User: How can a nanobody grip a surface where greasy helical side chains sit among charged residues and loops? My target is an endonuclease domain-containing protein from Streptomyces.

Target: MKKARVHRAGGKICSFEGCGKPHHAKGLCRAHRVQQLEGRPLKPLARSQLTKVEYAAIVQAGVHTCRSCSDLLPLTEFYRKGPRISMACKVCTQDQVTARSFGFSDIDELVIFRLKHRNKCGICGYREGSSERNKRLAIDHDHTCCPEPGRGCQKCIRGLLCARCNPMIGYYELLPKEMRTWDVVNKYLARGAAAPIE

Starting nanobody: QVQLVESGGGLVQAGGSLRLSCTASGYQNGYVHFAWYRQAPGKERELVAAITAYFRTAYADSVKGRFTISRDNTKNTVSLQMDSLKPEDTAVYYCNAHNHGGHPFDGDDFWGQGTQVTVSS

The two are predicted to dock like this:
Amino acid sequence: MKKARVHRAGGKICSFEGCGKPHHAKGLCRAHRVQQLEGRPLKPLARSQLTKVEYAAIVQAGVHTCRSCSDLLPLTEFYRKGPRISMACKVCTQDQVTARSFGFSDIDELVIFRLKHRNKCGICGYREGSSERNKRLAIDHDHTCCPEPGRGCQKCIRGLLCARCNPMIGYYELLPKEMRTWDVVNKYLARGAAAPIE
Amino acid sequence: QVQLVESGGGLVQAGGSLRLSCTASGYQNGYVHFAWYRQAPGKERELVAAITAYFRTAYADSVKGRFTISRDNTKNTVSLQMDSLKPEDTAVYYCNAHNHGGHPFDGDDFWGQGTQVTVSS
């Protein structure tokens, strides 16, 4: 499909190539103007609304390409709200949330962290995705550093844990010191938290 | 289905160089992340270098400035240039490929057979 600039009566459009949104200020749409004012390099906008024709074609095909991982996936793998379809699939959308929640700068840093931990549970060795659909291993962190559930920082991240080991380690850490006698768990905890950064 | 073939290992004197190569085949869809791991006798397998599908690189602290990971998507290859080699770098080196996708992985990590790198002093 050819890219076409939308021309509206009496209106200018954003000067960023391929944007097509109405002009707001200084030659740019509102979103690109925000990028400019923040001193960021101009980039394509992260979300663009599908045309009615594009939406109908995707629904008829029953598949859609994730803008994050480039996989062609069943439409069920995308979030939908009315006539809107998310640009990224559910898995990539969730990875973005996880990266933000634990202080990774982007999905690539999260991928590198998972690779450092071999995509395996740090206690039992359960491999990410080996037997459960679309399950990521949990990111384990020291709750004394970041007590808020589901959030952590780069200093408190300890590794990856499967759905069984993650809640178990929480209970284990609440035990009196003399009851914490499992060598494999103590070895995991003794390694400390470290995330590889470029 | 997915196959990784490593090459380029061998024996080298300290201060020397080697270039490891890994060719991947059998992918269906999605972006691929590549990594090199190594395992010395009596030690756990460790990440040496990684390169994401978007060319973001990372290195273990012990190899930064000496090793360079690169990839060629037209040949589906990943390479590890290893310069200023030290006896501590002696290990079996493994190529790893990991699909990043919105669908379940195929259930297995993709690993090469490993290639021995031996650095003599």

Advisor: It must cover the nonpolar patch while satisfying the polar groups around it. At the start, its CDR2 and framework meet the target's helix from Asp108 to Lys116, with CDR1 near Cys69 and CDR3 reaching Arg127. Numbering is sequential along each chain, not an antibody scheme. All structures and binding changes here are computed predictions, not laboratory measurements.

User: Each mutant alters the current lead, initially this nanobody. What about proline in place of Tyr31, asparagine in place of Arg56 and phenylalanine in place of His103?

Advisor: Predicted binding is essentially unchanged, so the lead stays. Pro31 loses hydrogen bonds to the target's Cys69 and Ser70, Asn56 loses the salt bridge to its Asp106, and Phe103 moves onto its Pro74 and Glu77. Those bonds may be dispensable, or the new packing may compensate.

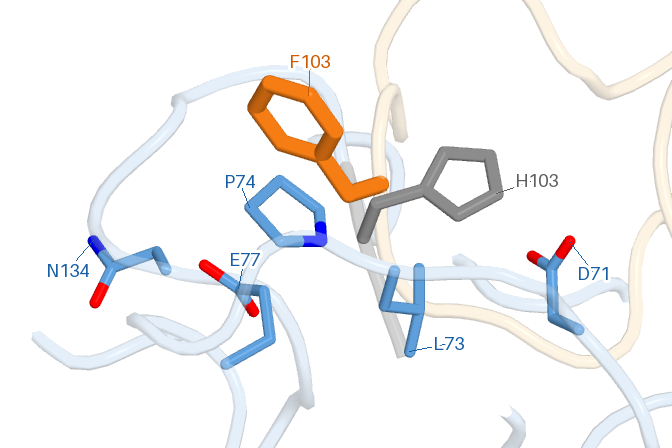
Phenylalanine in place of His103 near the target's Pro74 and Glu77, with old side chains gray, new ones orange and target residues blue. In every panel, a dashed line is a polar contact in that particular model; only those that persist from model to model count as bonds in the text.

User: Lysine in place of Tyr31, tryptophan in place of His33, tyrosine in place of Gly101 and leucine in place of Pro104?

Advisor: Predicted binding is weaker. Trp33 and Tyr101 add packing, but position 31 loses its hydrogen bonds, and the binder's Thr52 loses its bond to the target's Asp108. The larger rings may displace their neighbors.

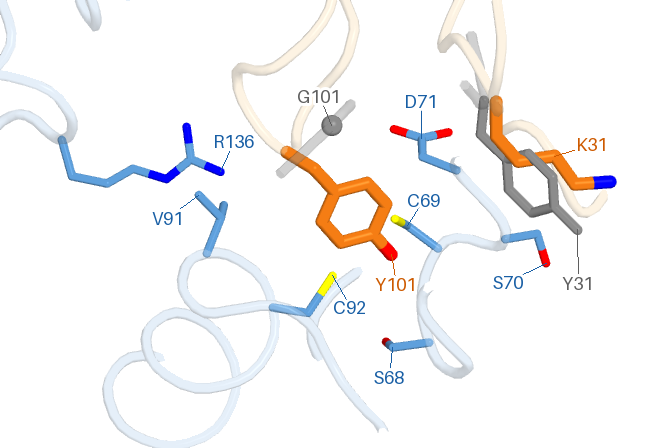
Tyrosine in place of Gly101 and lysine in place of Tyr31, near the target's Cys69, Ser70 and Val91.

User: Serine in place of Thr52, and proline in place of both Gly102 and Gly107?

Advisor: Predicted binding is far weaker, with no reliable docking arrangement. Serine lacks a methyl group where Thr52 meets the target's Ile112, and prolines restrict CDR3's backbone; either could matter.

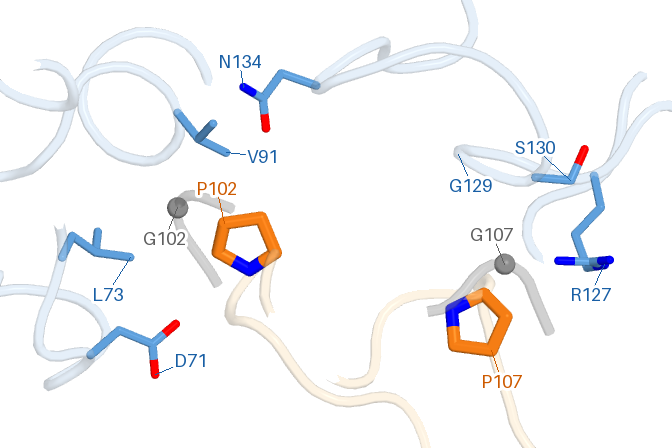
Prolines in place of Gly102 and Gly107, overlaid on the earlier pose near the target's Val91 and Gly129.

User: Methionine in place of both Tyr31 and His33, glutamine in place of Phe105 and tryptophan in place of the binder's Asp108?

Advisor: The binder shifts, and predicted binding is much weaker. Met33 reaches the target's Leu115, but Met31 lets go of its Cys69 and Ser70, and uncharged Trp108 forfeits the salt bridge to its Arg127.

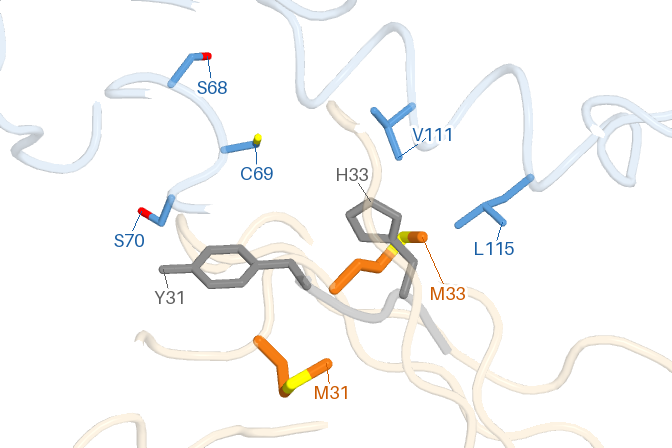
Methionines in place of Tyr31 and His33, near the target's Cys69, Val111 and Leu115.

User: Phenylalanine in place of Gly30, isoleucine in place of Arg56, glycine in place of Thr57 and glutamate in place of Asp109?

Advisor: Predicted binding is far weaker, and the placement is too uncertain to read contacts. Isoleucine cannot pair with the target's Asp106, but losing that bridge was tolerated earlier, so the cause is unclear.

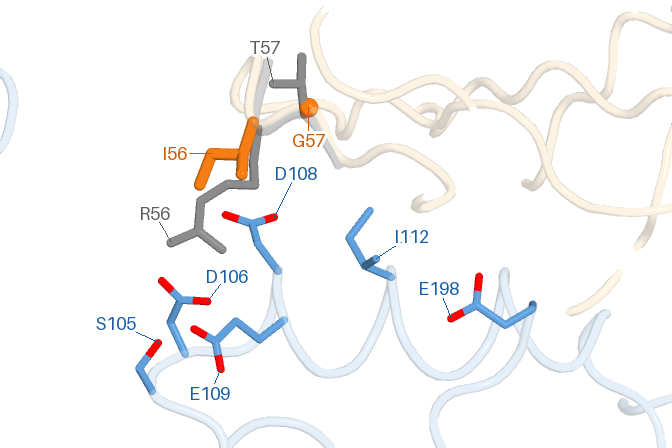
Isoleucine in place of Arg56 and glycine in place of Thr57, near the target's Asp106 and Ile112.

User: Lysine in place of Thr52, glutamate in place of the binder's Asp108 and asparagine in place of Asp109?

Advisor: This mutant has much weaker predicted binding and no trustworthy pose. Lysine might complement the target's acidic Asp108, but may be too long for threonine's spot against the helix.

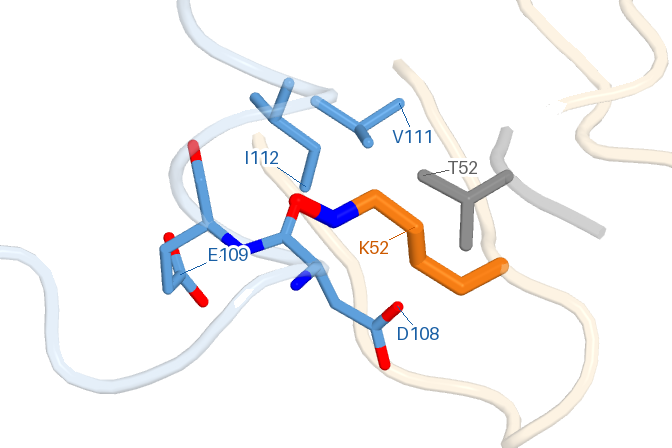
Lysine in place of Thr52, near the target's Asp108, Val111 and Ile112.

User: Lysine in place of Tyr31, threonine in place of Gly107 and glycine in place of Asp109?

Advisor: Predicted binding is stronger, and all three carry forward into the current lead. Thr107 adds a hydrogen bond to the target's Gly129 backbone, while Lys31 keeps the backbone bond to its Cys69. Gly109 leaves the target's Arg127, which the binder's Asp108 now packs against. CDR3 may be better anchored, though no substitution is isolated.

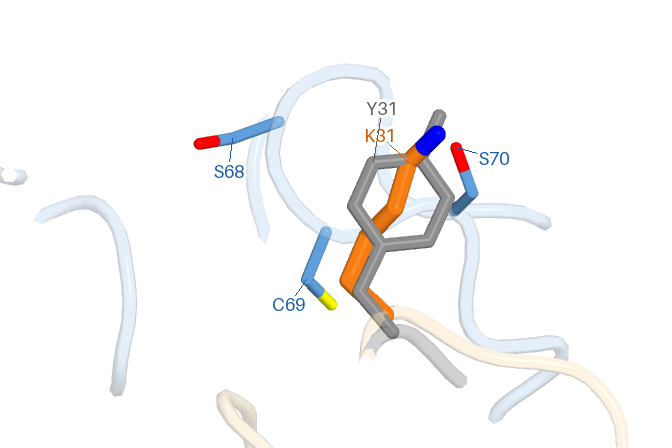
Lysine in place of Tyr31, beside the target's Ser68, Cys69 and Ser70.

User: Proline in place of Lys31, methionine in place of Ala58, leucine in place of Gly101 and asparagine in place of Gly102?

Advisor: Predicted binding becomes far weaker. Leu101 and Asn102 reach the target's Val111, but the binder moves, pulling its His33 off that residue and its Thr52 off the target's Asp108. Pro31 loses the backbone bond to the target's Cys69.

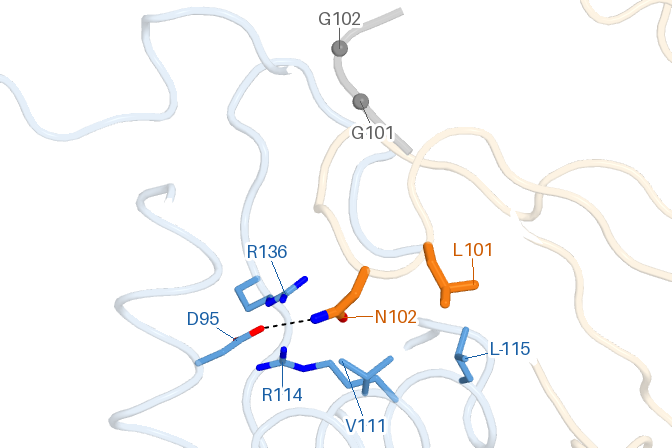
Asparagine in place of Gly102 and leucine in place of Gly101 near the target's Asp95 and Val111, with the old binder overlaid on the new pose.

User: Glutamine in place of His33, valine in place of Thr52, asparagine in place of Tyr54 and glutamate in place of the binder's Asp108?

Advisor: The prediction is weaker binding. Glu108 preserves the bridge to the target's Arg127, but Gln33 only grazes its Val111. Valine, lacking a hydroxyl, cannot hydrogen-bond to the target's Asp108; Asn54 does so instead, abandoning the target's Ser68.

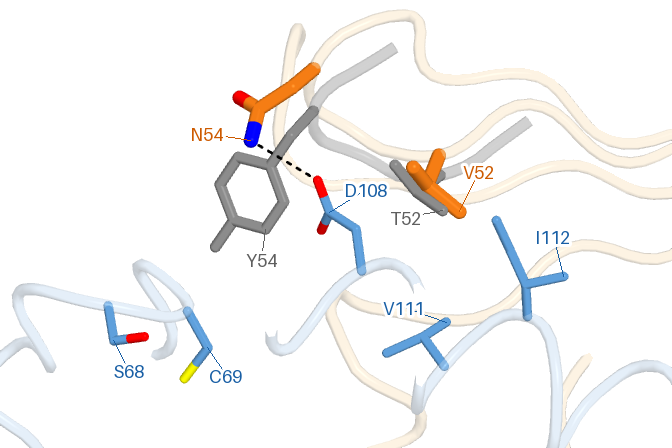
Valine in place of Thr52 and asparagine in place of Tyr54, near the target's Ser68 and Asp108.

User: Arginine in place of Lys31, tyrosine in place of His33, isoleucine in place of His100 and serine in place of the binder's Asp108?

Advisor: Predicted binding is much weaker, although Arg31 and Tyr33 add hydrogen bonds to the target's Ser68 and Asp108, respectively. Ser108 loses the target's Arg127, and the binder's Tyr37 leaves its Arg118, losses that may outweigh the gains.

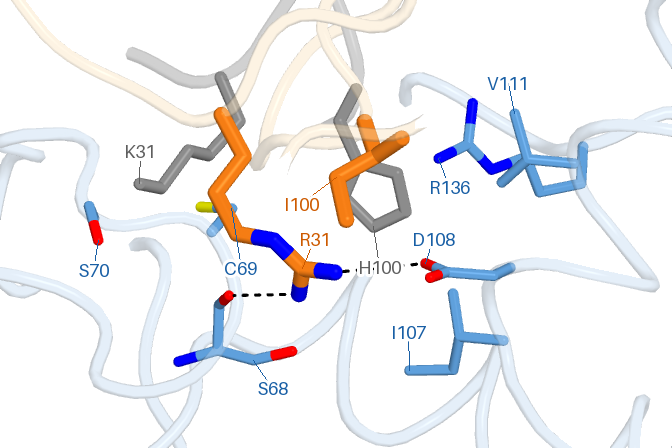
Arginine in place of Lys31 and isoleucine in place of His100, near the target's Ser68, Cys69 and Val111.

User: Serine in place of Thr52, arginine in place of Gly101 and tyrosine in place of His103?

Advisor: Weaker binding is predicted, despite a salt bridge from Arg101 to the target's Glu77. Ser52 keeps its hydrogen bond but loses the target's Val111 and Ile112, suggesting that threonine's methyl is useful.

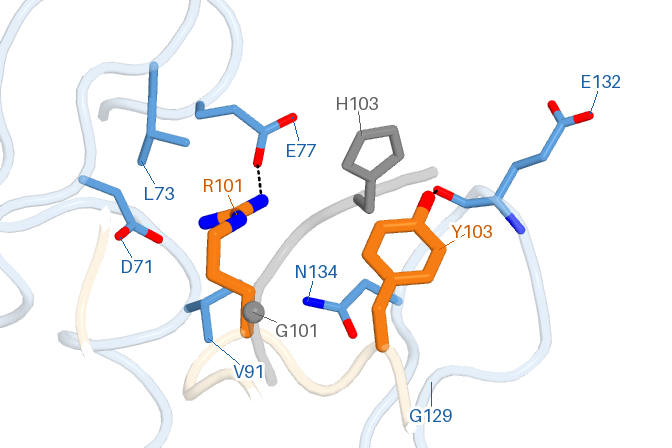
Arginine in place of Gly101 and tyrosine in place of His103, near the target's Glu77, Val91 and Glu132.

User: Alanine in place of Gly30, arginine in place of Tyr59 and phenylalanine in place of Gly101?

Advisor: Predicted binding is far weaker. Phe101 gains packing on the target's Val91 and Arg136, while the binder's Lys31 leaves the target's Ser70. These modest contact changes do not explain so large a drop.

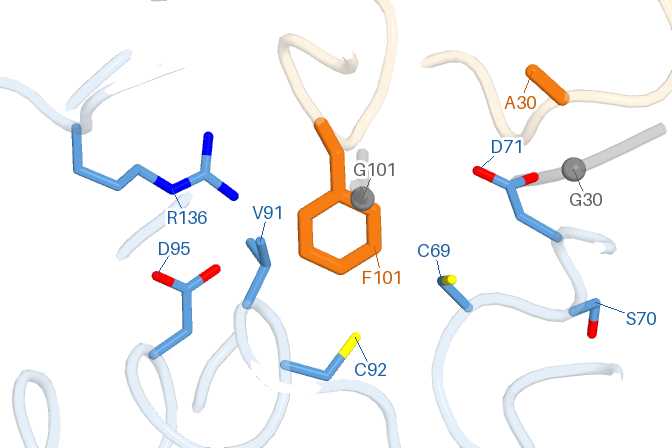
Phenylalanine in place of Gly101 and alanine in place of Gly30, near the target's Asp71, Val91 and Arg136.

User: Arginine in place of Tyr54, tyrosine in place of His98, proline in place of His100 and glutamate in place of His103?

Advisor: Stronger predicted binding makes this the current lead, with all four retained. The pose shifts. His98 touched only the target's Asn119; Tyr98 also covers its Val111, Arg114 and Leu115 and hydrogen-bonds to its Glu128, which suits a polar-tipped ring. Arg54 keeps the bond to the target's Ser68 and adds a salt bridge to its Asp108. Pro100 and Glu103 make little contact, though they may shape CDR3.

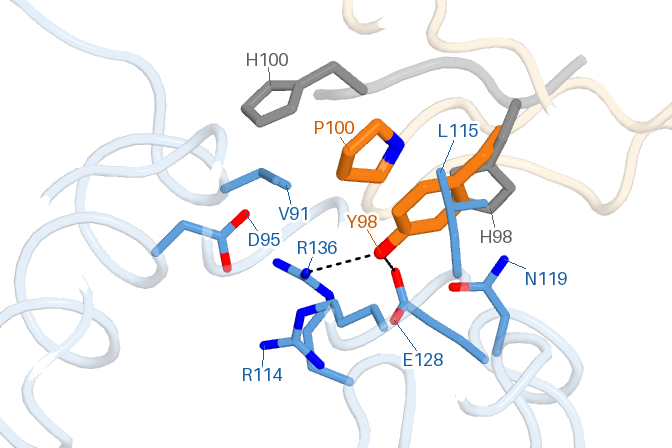
Tyrosine in place of His98 and proline in place of His100, near the target's Arg114, Leu115 and Glu128.

User: Valine in place of Asn96, alanine in place of Pro100, isoleucine in place of Gly102 and lysine in place of Pro104?

Advisor: Here predicted binding is weaker. Ile102 finds the target's Leu73 and Glu77, but the binder shifts, and its Tyr98 loses the target's Val111 and Arg114. Removing two prolines may loosen CDR3.

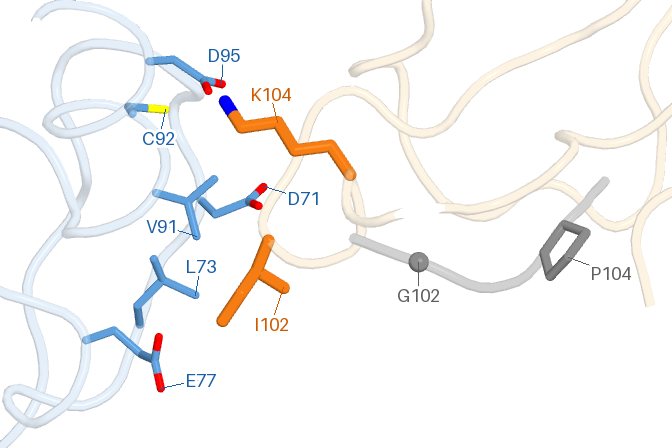
Isoleucine in place of Gly102 and lysine in place of Pro104 near the target's Leu73 and Glu77, with the old binder overlaid on the new pose.

User: Arginine in place of Ala35, tyrosine in place of Arg56 and serine in place of Gly102?

Advisor: Predicted binding is far weaker, without a dependable pose. Little Ala35 rests against the target's Leu115 in the lead, where a long, charged arginine plausibly does not fit.

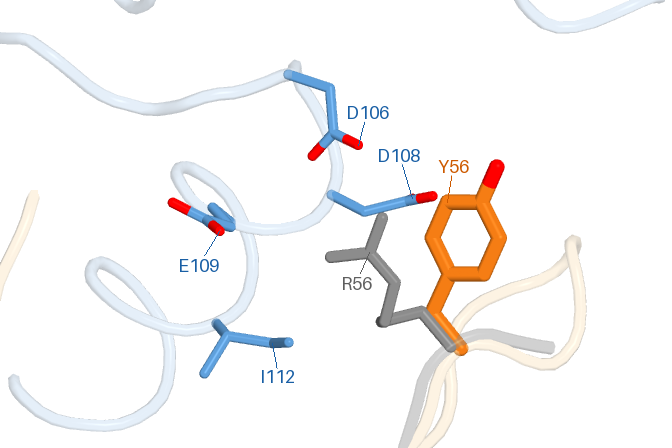
Tyrosine in place of Arg56, overlaid on the earlier pose near the target's Asp106 and Asp108.

User: Valine in place of Ala58, aspartate in place of Gly101 and alanine in place of Pro104?

Advisor: Much weaker binding is predicted. Val58 still touches the target's Ile112, but Asp101 loses glycine's backbone bond to its Glu128, perhaps through charge repulsion. The binder's Ala35 and Tyr98 also lose packing on the helix.

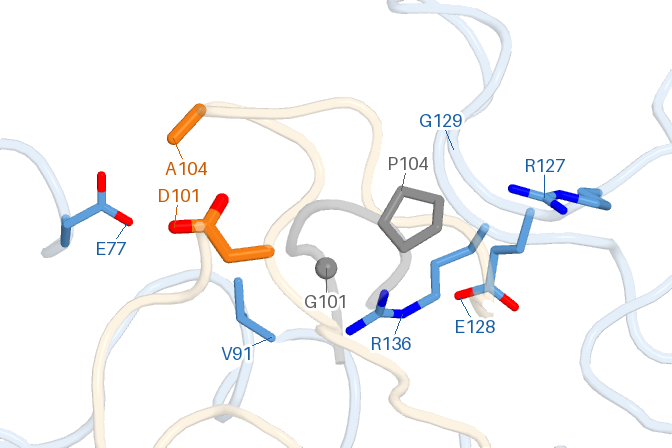
Aspartate in place of Gly101 and alanine in place of Pro104, near the target's Val91 and Glu128.

User: Which design is best, and what does this target want?

Advisor: The current lead, with its seven substitutions, has far stronger predicted binding than the start.

Final nanobody: QVQLVESGGGLVQAGGSLRLSCTASGYQNGKVHFAWYRQAPGKERELVAAITARFRTAYADSVKGRFTISRDNTKNTVSLQMDSLKPEDTAVYYCNAYNPGGEPFDTDGFWGQGTQVTVSS

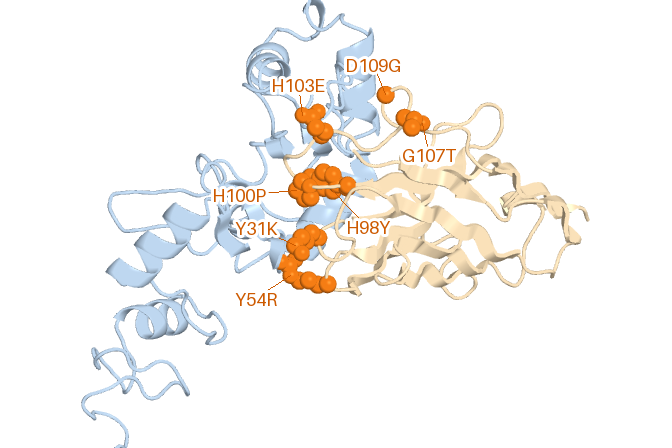
The final complex, with the target pale blue, the binder pale orange and side chains differing from the start as orange spheres.

The predictions favor close coverage of the target's Val111, Ile112 and Leu115 by the binder's compact His33, Ala35, Thr52 and Ala58, together with aromatic Tyr37 and Tyr98. Around that patch they favor complementary charges: the binder's Lys31, Arg54, Arg56 and Glu44 pair with the target's Asp71, Asp108, Asp106 and Arg118, respectively. Hydroxyls on the binder's Thr52 and Tyr98 serve the target's Asp108 and Glu128.

They disfavor replacing the binder's His33, Thr52, Gly101, Gly102 or Asp108, although those substitutions always come with others, so individual blame is uncertain. Above all, avoid added bulk that gains new contacts at the expense of the existing fit against the helix.